# Designing a nanobody against Iridovirus protein 242L

The target is the putative GIY-YIG domain-containing protein 242L from Iridovirus.

Target sequence: MEEKNGWNIYMVTMKNGNIYTGISNNVLKRFDTHCNGKGAKCLRGKGPLKLSWFSKANYSHGEAASLEYTIKKQTKKVKLQIIKLNVLDVKTFLNGKMK

Starting nanobody, numbered sequentially along its chain: QVQLVETGGGLVQAGGSLRLSCAASGRISRYFNLAWFRQAPGTEREFVALIDTDGKTKYADSVKGRFVISRDNDKNMAYLQMNSLKSEDTAIYYCGALLALVAGGTIDEGRVAYWGQGTQVTVSS

Predicted structure:
Amino acid sequence: MEEKNGWNIYMVTMKNGNIYTGISNNVLKRFDTHCNGKGAKCLRGKGPLKLSWFSKANYSHGEAASLEYTIKKQTKKVKLQIIKLNVLDVKTFLNGKMK
Amino acid sequence: QVQLVETGGGLVQAGGSLRLSCAASGRISRYFNLAWFRQAPGTEREFVALIDTDGKTKYADSVKGRFVISRDNDKNMAYLQMNSLKSEDTAIYYCGALLALVAGGTIDEGRVAYWGQGTQVTVSS
């Protein structure tokens, strides 16, 4: 069993402006996979895709999955704020927002 | 992944011209905005010019009218034509592949997903 603290959260913007949230231990490779139509099914045919943001902070896989779940429940406005502010650590951002 | 290699730096007299090239490798390079940044000794790395995937450009005020950025998507190249060079243009110039811009977002080094290693430009007075 192997646990890595190299997981990041990222956002991909579709042609229609919708935002996809994902996690990966290699964001740029994962983004390339999405662009080739071999990634998430919901992104297929939605290009051109843009990598709009990724967290600079690293997380364990379990922590990244938990944060991903929380972020997916947020409004598009909140996701756009993460992108606009180039948020480094979403844990800090979400804790401040939840107050 | 994207690899970036800058060429074309060197020593040039004030008032002269120089053309920098940035070779981008990796098939995802077409999905990124390409930009030039520069850093002089004792300063922060600063934005110089950006060209997006549609060919639209943005420039720092300090270089507007003197520098021209372009790209060739077929060759995965970005270019920076630098004219009317001044001593304050002396710096290491870095090519970067940038994340997408959003309304109200800034162009800063935090949006750069990949950096080149830089090329020195020295403008003698």

All structures and binding effects described here are computed predictions, not measurements.

## Round 1: Y31E

The change Y31E, in the binder's CDR1 loop, ranks worse than the starting sequence and is dropped. The tyrosine rests against F31 and C35 on a target helix, whereas the glutamate variant cannot be placed reliably. A likely reason is that glutamate gives up a broad nonpolar surface and brings negative charge near the target's D32.

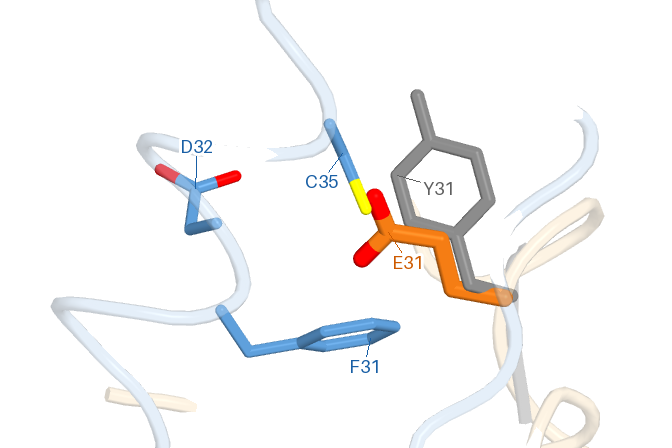
Y31E laid onto the earlier pose near target F31, D32 and C35, with the old side chain gray, the new one orange and target residues blue. Only one of the repeated predictions is pictured each time, with dashes for its possible hydrogen bonds; only those that persist from model to model count as bonds in the text.

## Round 2: R27L + F32N

With R27L + F32N in CDR1, predicted affinity is about unchanged, so the parent sequence stays. Binder position 27 trades its salt bridge to target D32 for packing against target L28 and D32. At binder position 32, phenylalanine leans on target L28, but asparagine only grazes it. New CDR3 contacts may compensate: binder G110 and V112 make backbone hydrogen bonds to target K56, and binder A113 meets target F54.

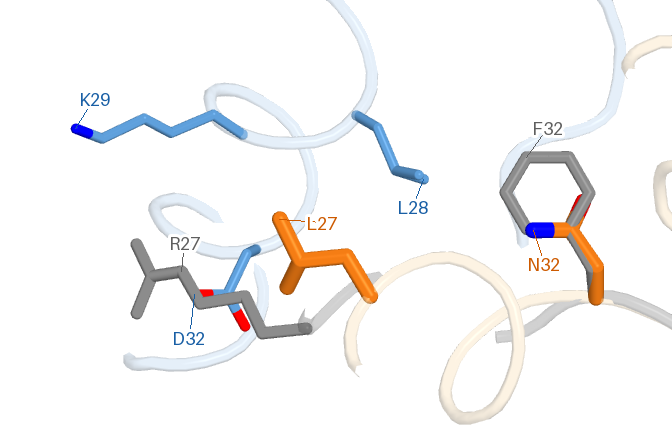
R27L + F32N near target L28, K29 and D32, with the old binder laid onto the new pose.

## Round 3: G105M

G105M, in CDR3, comes out ahead in the prediction and joins the parent sequence. Glycine has no side chain and hardly reaches target K84, while methionine lies against it. Lysine has a long hydrocarbon stem beneath its charged tip, which plausibly suits a flexible, nonpolar partner. Elsewhere, the binder's I28 gains contact with the target's L28.

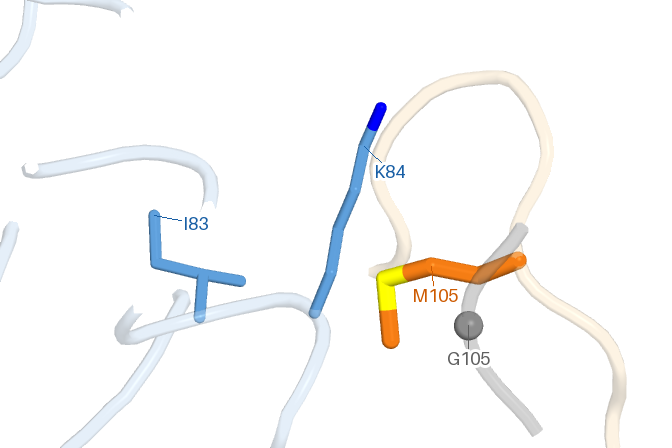
G105M beside target I83 and K84.

## Round 4: R27L + L99W

Pairing R27L in CDR1 with L99W in CDR3 gives a predicted loss, and neither is kept. Binder L99 lies across the target strand of L51, S52, W53 and F54, but tryptophan misses L51. Binder L27 again replaces a salt bridge with packing, and binder I28 leaves target L28.

New contacts do not rescue the design: binder R30 pairs with target D32, and binder F32 and Y114 reach target L51 and F54, respectively. This round alone cannot divide the loss between the changes.

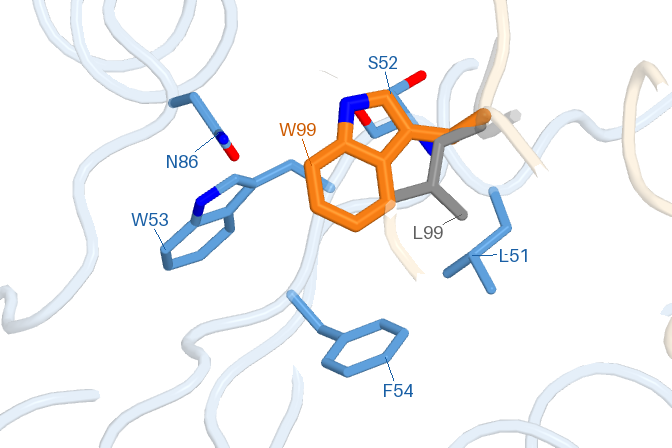
L99W with target L51, S52, W53, F54 and N86.

## Round 5: Y31V + L99Y

Y31V + L99Y ranks far worse and is discarded. In the parent sequence, binder Y31 covers target F31, D32 and C35 and hydrogen-bonds to D32, while binder L99 covers the target strand. The variant has no dependable pose, so its contacts are unknown. Valine may be too short for the helix, or tyrosine's hydroxyl may suit the strand poorly.

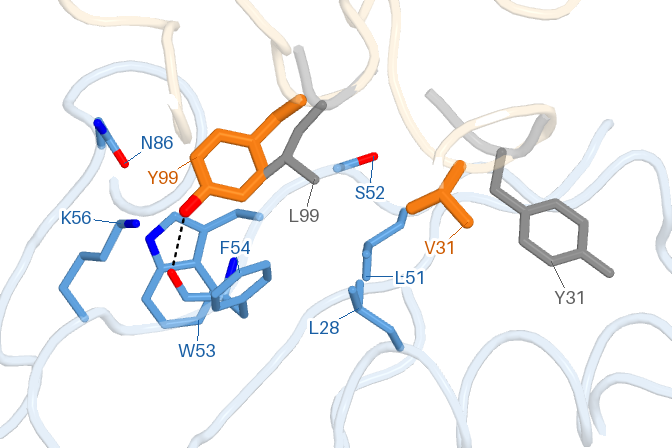
Y31V + L99Y with target L28, L51, S52, W53, F54, K56 and N86.

## Round 6: G110N

G110N, in CDR3, ties with the parent sequence in the prediction and is not adopted. Glycine and asparagine both make a backbone hydrogen bond to N86 in a target loop. The added amide finds no partner of its own, which may be why it matters so little.

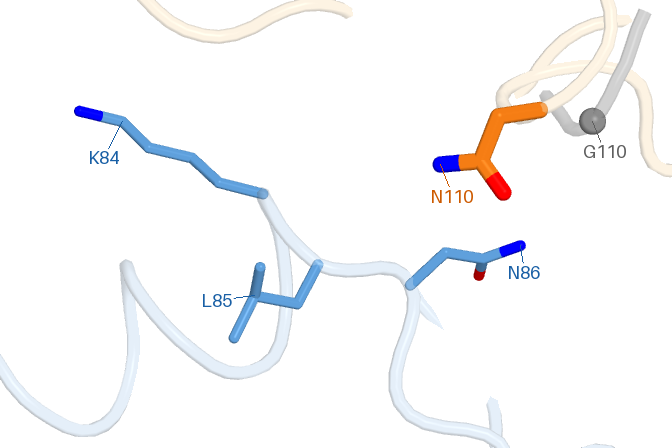
G110N near target K84, L85 and N86.

## Round 7: L99W

When L99W is made alone, predicted affinity falls sharply, and leucine stays. Leucine spans target L51 through F54, whereas tryptophan keeps only L51 and F54. Both tryptophan variants thus cover less of the strand despite the larger side chain, suggesting that the double ring is too bulky to sit well there.

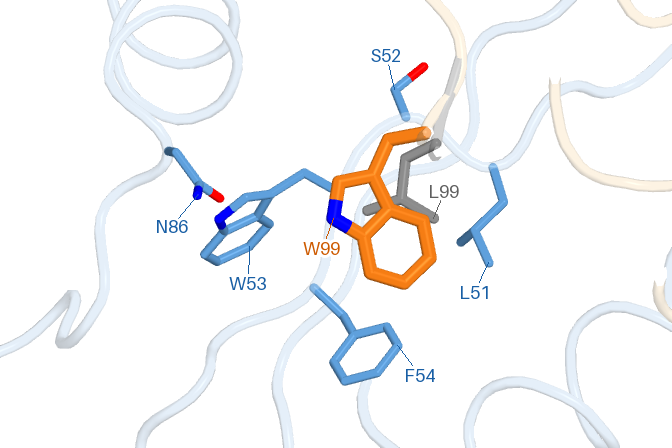
L99W against target L51, S52, W53, F54 and N86.

## Round 8: F32S

The CDR1 change F32S underperforms by a wide margin in silico and is dropped. Phenylalanine contacts target L28, and with serine the binder's placement becomes uncertain. Lost nonpolar packing is a tempting explanation, but an incomplete one, because asparagine is tolerated here alongside R27L. That leucine also reaches target L28 and may stand in for the missing ring.

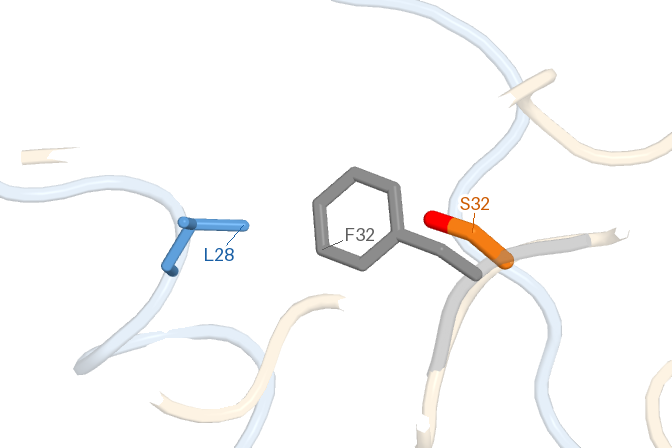
F32S beside target L28.

## Round 9: K58Y + A113V

K58Y in CDR2 and A113V in CDR3 together bring a predicted gain, and both enter the parent sequence. Neither lysine nor tyrosine at binder position 58 holds a lasting contact with the target. Valine at 113 reaches target F54, which alanine does not consistently do, and binder R111 adds packing against target K84. Extra nonpolar surface beside that aromatic ring is the likelier cause, although neither change is tested alone.

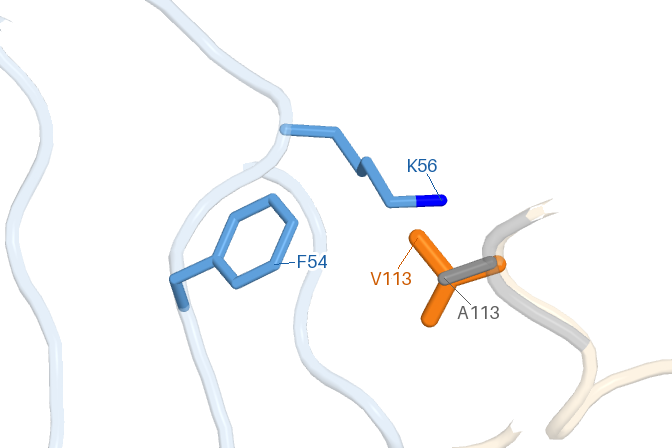
A113V with target F54 and K56.

## Round 10: L98A + L99F

Predicted affinity rises with L98A + L99F in CDR3, and the pair is carried forward. Binder position 98 has no persistent target partner before or after. Phenylalanine at 99 preserves leucine's full coverage of target L51 through F54.

Around it, binder F32 reaches target L51, binder M105 reaches target I83, and binder R111 exchanges its contacts with target K84 for a hydrogen bond to the backbone of target S52. A flat, single ring may fit the strand well, or alanine may let the loop settle. The credit belongs to the pair.

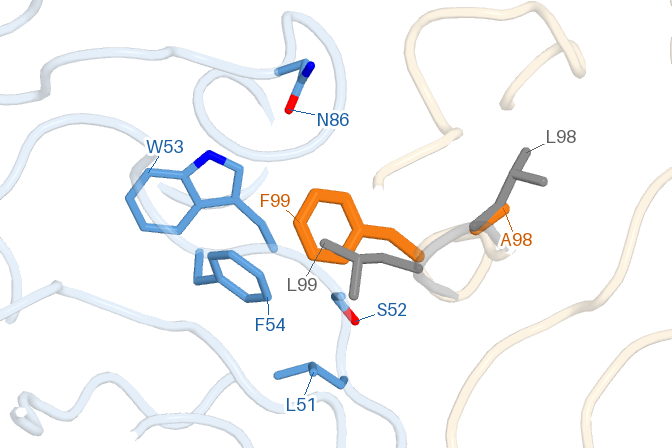
L98A + L99F with target L51, S52, W53, F54 and N86.

## Round 11: F99R

F99R produces a large predicted loss and is rejected. Arginine hydrogen-bonds to target N86 and the backbone of target F54, but abandons phenylalanine's packing along the strand. The contacts just gained by binder F32, M105 and R111 also vanish. Polar bonds appear to be a poor substitute for nonpolar coverage at this position.

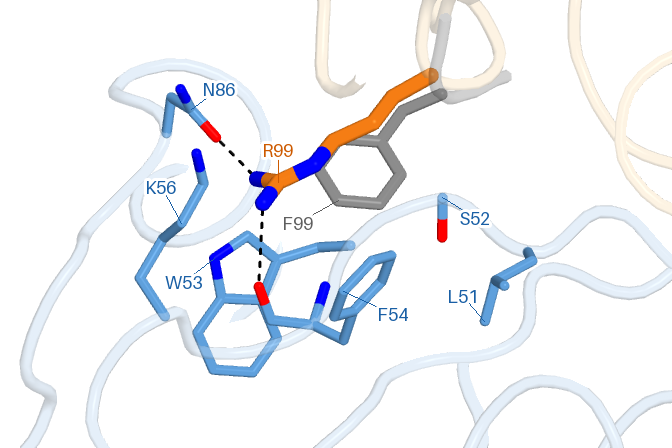
F99R with target L51, S52, W53, F54, K56 and N86.

## Round 12: R27K

R27K, in CDR1, ranks about the same as the parent sequence, which keeps arginine. Lysine retains the positive charge but loses the salt bridge to target D32 and finds no stable replacement. As in round 2, the bridge seems dispensable, perhaps because water competes well for surface charges.

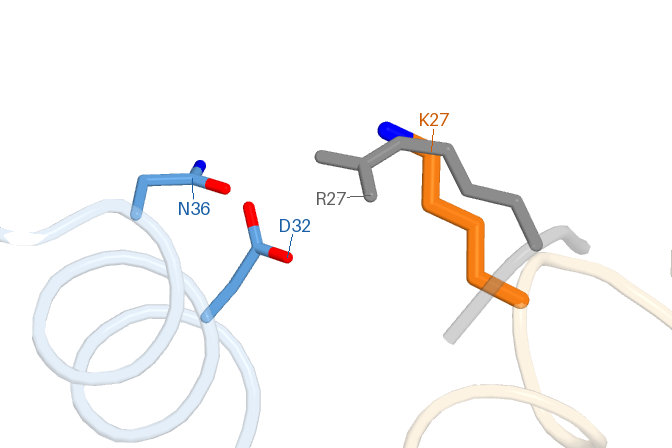
R27K near target D32 and N36.

## Round 13: V102L

The CDR3 change V102L leaves predicted affinity roughly level and is not retained. Valine sits against L80, I83 and K84 on a target helix. The longer leucine touches target T13 and I83, while binder M105 loses its contact with I83. One nonpolar arrangement apparently replaces another of similar value.

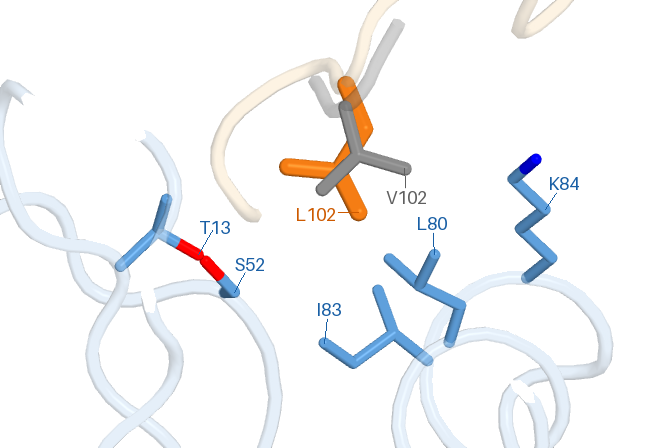
V102L among target T13, S52, L80, I83 and K84.

## Round 14: D52L + R111E

With D52L in CDR2 and R111E in CDR3, the design comes out far behind in the prediction, and the parent sequence stands. Binder D52 only brushes target K50, while binder R111 hydrogen-bonds to the backbone of target S52 and I83. Neither replacement engages the target consistently. Binder D54 also loses its salt bridge to target K50, and binder F32 and V102 lose target L51 and K84, respectively.

Glutamate's side chain cannot donate hydrogen bonds to backbone carbonyls as arginine's can. That may contribute, but its effect is not separated from that of D52L.

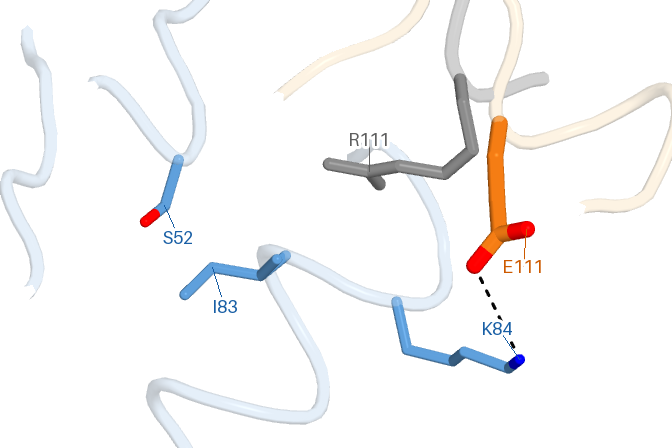
R111E with target S52, I83 and K84.

## Round 15: Y31N + T53I

Y31N in CDR1 combined with T53I in CDR2 ranks much worse, so both are dropped. Asparagine keeps only target F31, giving up tyrosine's contacts with D32 and C35. Binder position 53 stays marginal, skimming target K50 before and L49 and K50 afterward. Binder I28 loses target L28, and binder V102 loses target L80 and K84. Poorer helix coverage by the small, polar asparagine is a plausible cause, though isoleucine may share the blame.

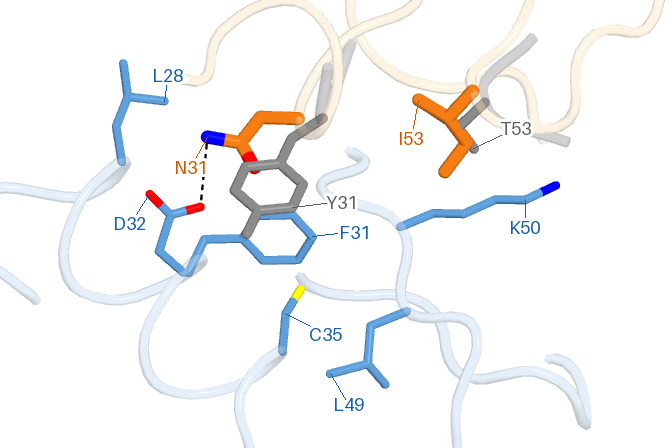
Y31N + T53I with target L28, F31, D32, C35, L49 and K50.

## Round 16: D52W

Predicted affinity falls steeply with D52W in CDR2, and aspartate is retained. Its faint contact with target K50 disappears, as does the salt bridge from binder D54 to that lysine. Binder F32 and V102 also lose target L51 and L80, respectively. Both variants that replace D52 lose the neighboring bridge, so this aspartate may organize the loop despite making little contact itself.

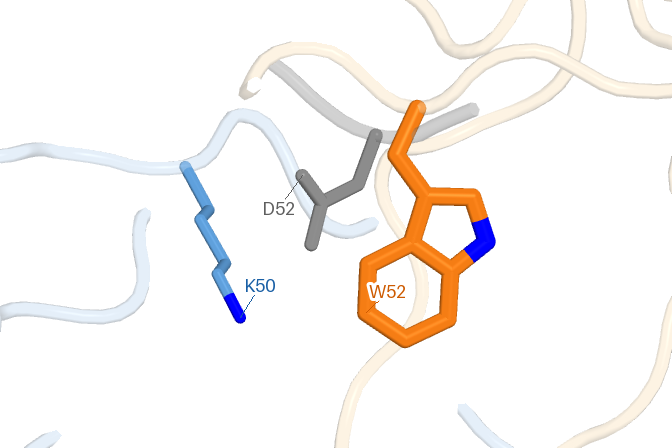
D52W near target K50.

## Round 17: I28E

I28E, in CDR1, performs on a par with the parent sequence in silico and is not kept. Glutamate rests against target L28 as isoleucine does, and binder F32 gains contact with target F54. The carbon stem of glutamate probably supplies the packing while its charge stays in water.

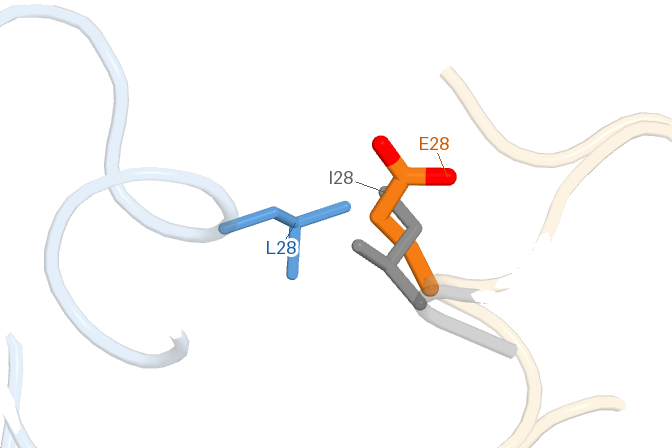
Binder change I28E beside target L28.

## Round 18: Y31M

Y31M brings neither a clear predicted gain nor a loss, and tyrosine stays. Methionine keeps target F31 and D32 and adds L28, while giving up C35 and the hydrogen bond to D32. Binder I28 loses its contact with target L28. Set beside the glutamate, valine and asparagine variants, this suggests that binder position 31 needs a sizeable nonpolar surface more than a ring or hydroxyl.

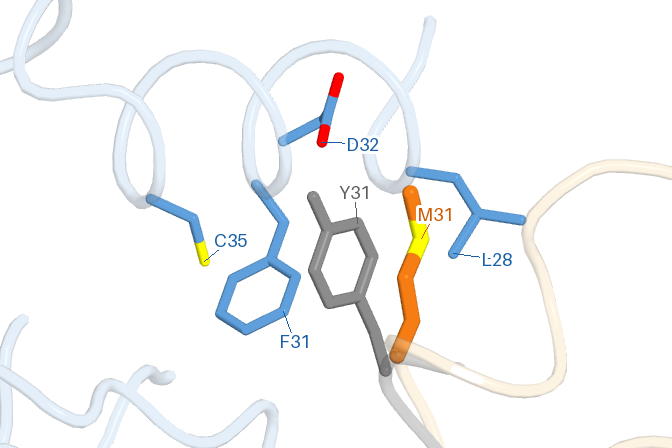
Y31M with target L28, F31, D32 and C35.

## Round 19: T53L + V102L

T53L + V102L, spanning CDR2 and CDR3, underperforms in silico and is set aside. Binder L102 again trades target L80 and K84 for T13, and binder M105 loses target I83. Because V102L alone is neutral in the same parent sequence, the loss points to T53L, by itself or in combination. The contacts do not show why, since threonine and leucine both merely graze target K50.

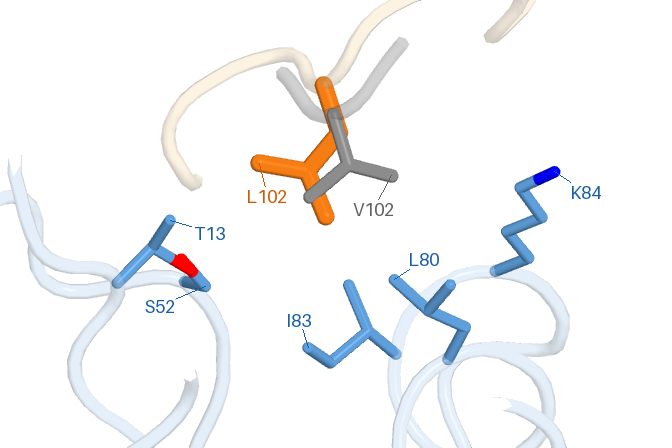
V102L with target T13, S52, L80, I83 and K84.

## The final design

The best design is that of round 10, carrying K58Y + L98A + L99F + G105M + A113V. It ranks far better than the start, and its interface is predicted with confidence.

Final sequence: QVQLVETGGGLVQAGGSLRLSCAASGRISRYFNLAWFRQAPGTEREFVALIDTDGKTYYADSVKGRFVISRDNDKNMAYLQMNSLKSEDTAIYYCGAAFALVAGMTIDEGRVVYWGQGTQVTVSS

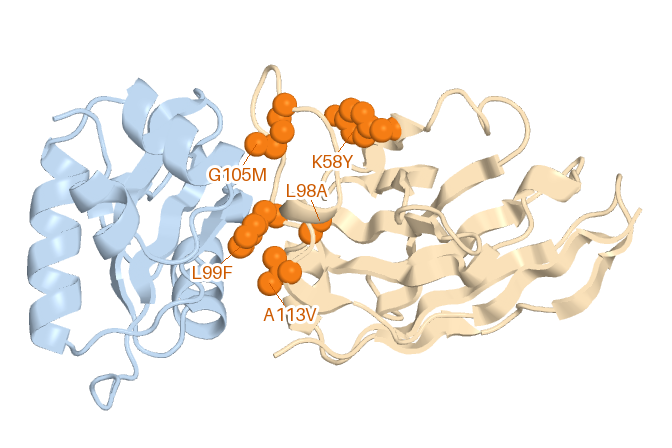
The final complex, with the target pale blue, the binder pale orange and side chains that differ from the start as orange spheres.

## What this target wants from a binder

The predictions favor nonpolar side chains of suitable size on three target surfaces. On the strand from L51 to F54, binder position 99 does best with phenylalanine, tested together with A98, and also accepts leucine. Beside it, binder A100 makes a backbone hydrogen bond with target L51, and binder V113 meets target F54. On the target helix from L28 to C35, the predictions favor tyrosine or methionine at binder position 31 and retaining phenylalanine at 32. On the target helix from L80 to K84, they favor methionine at binder position 105, with valine or leucine at 102.

Among polar binder residues, the predictions support keeping D52 and the salt bridge from D54 to target K50. Less direct evidence supports binder T53 and R111, the latter as a donor to the target backbone. Binder positions 27, 28 and 110 are more forgiving.

The binder changes to avoid, by prediction, are tryptophan or arginine at 99, glutamate at 31, serine at 32 and tryptophan at 52. Y31V, Y31N, D52L, T53I, T53L, L99Y and R111E are also suspect, although each appears only as part of a losing pair.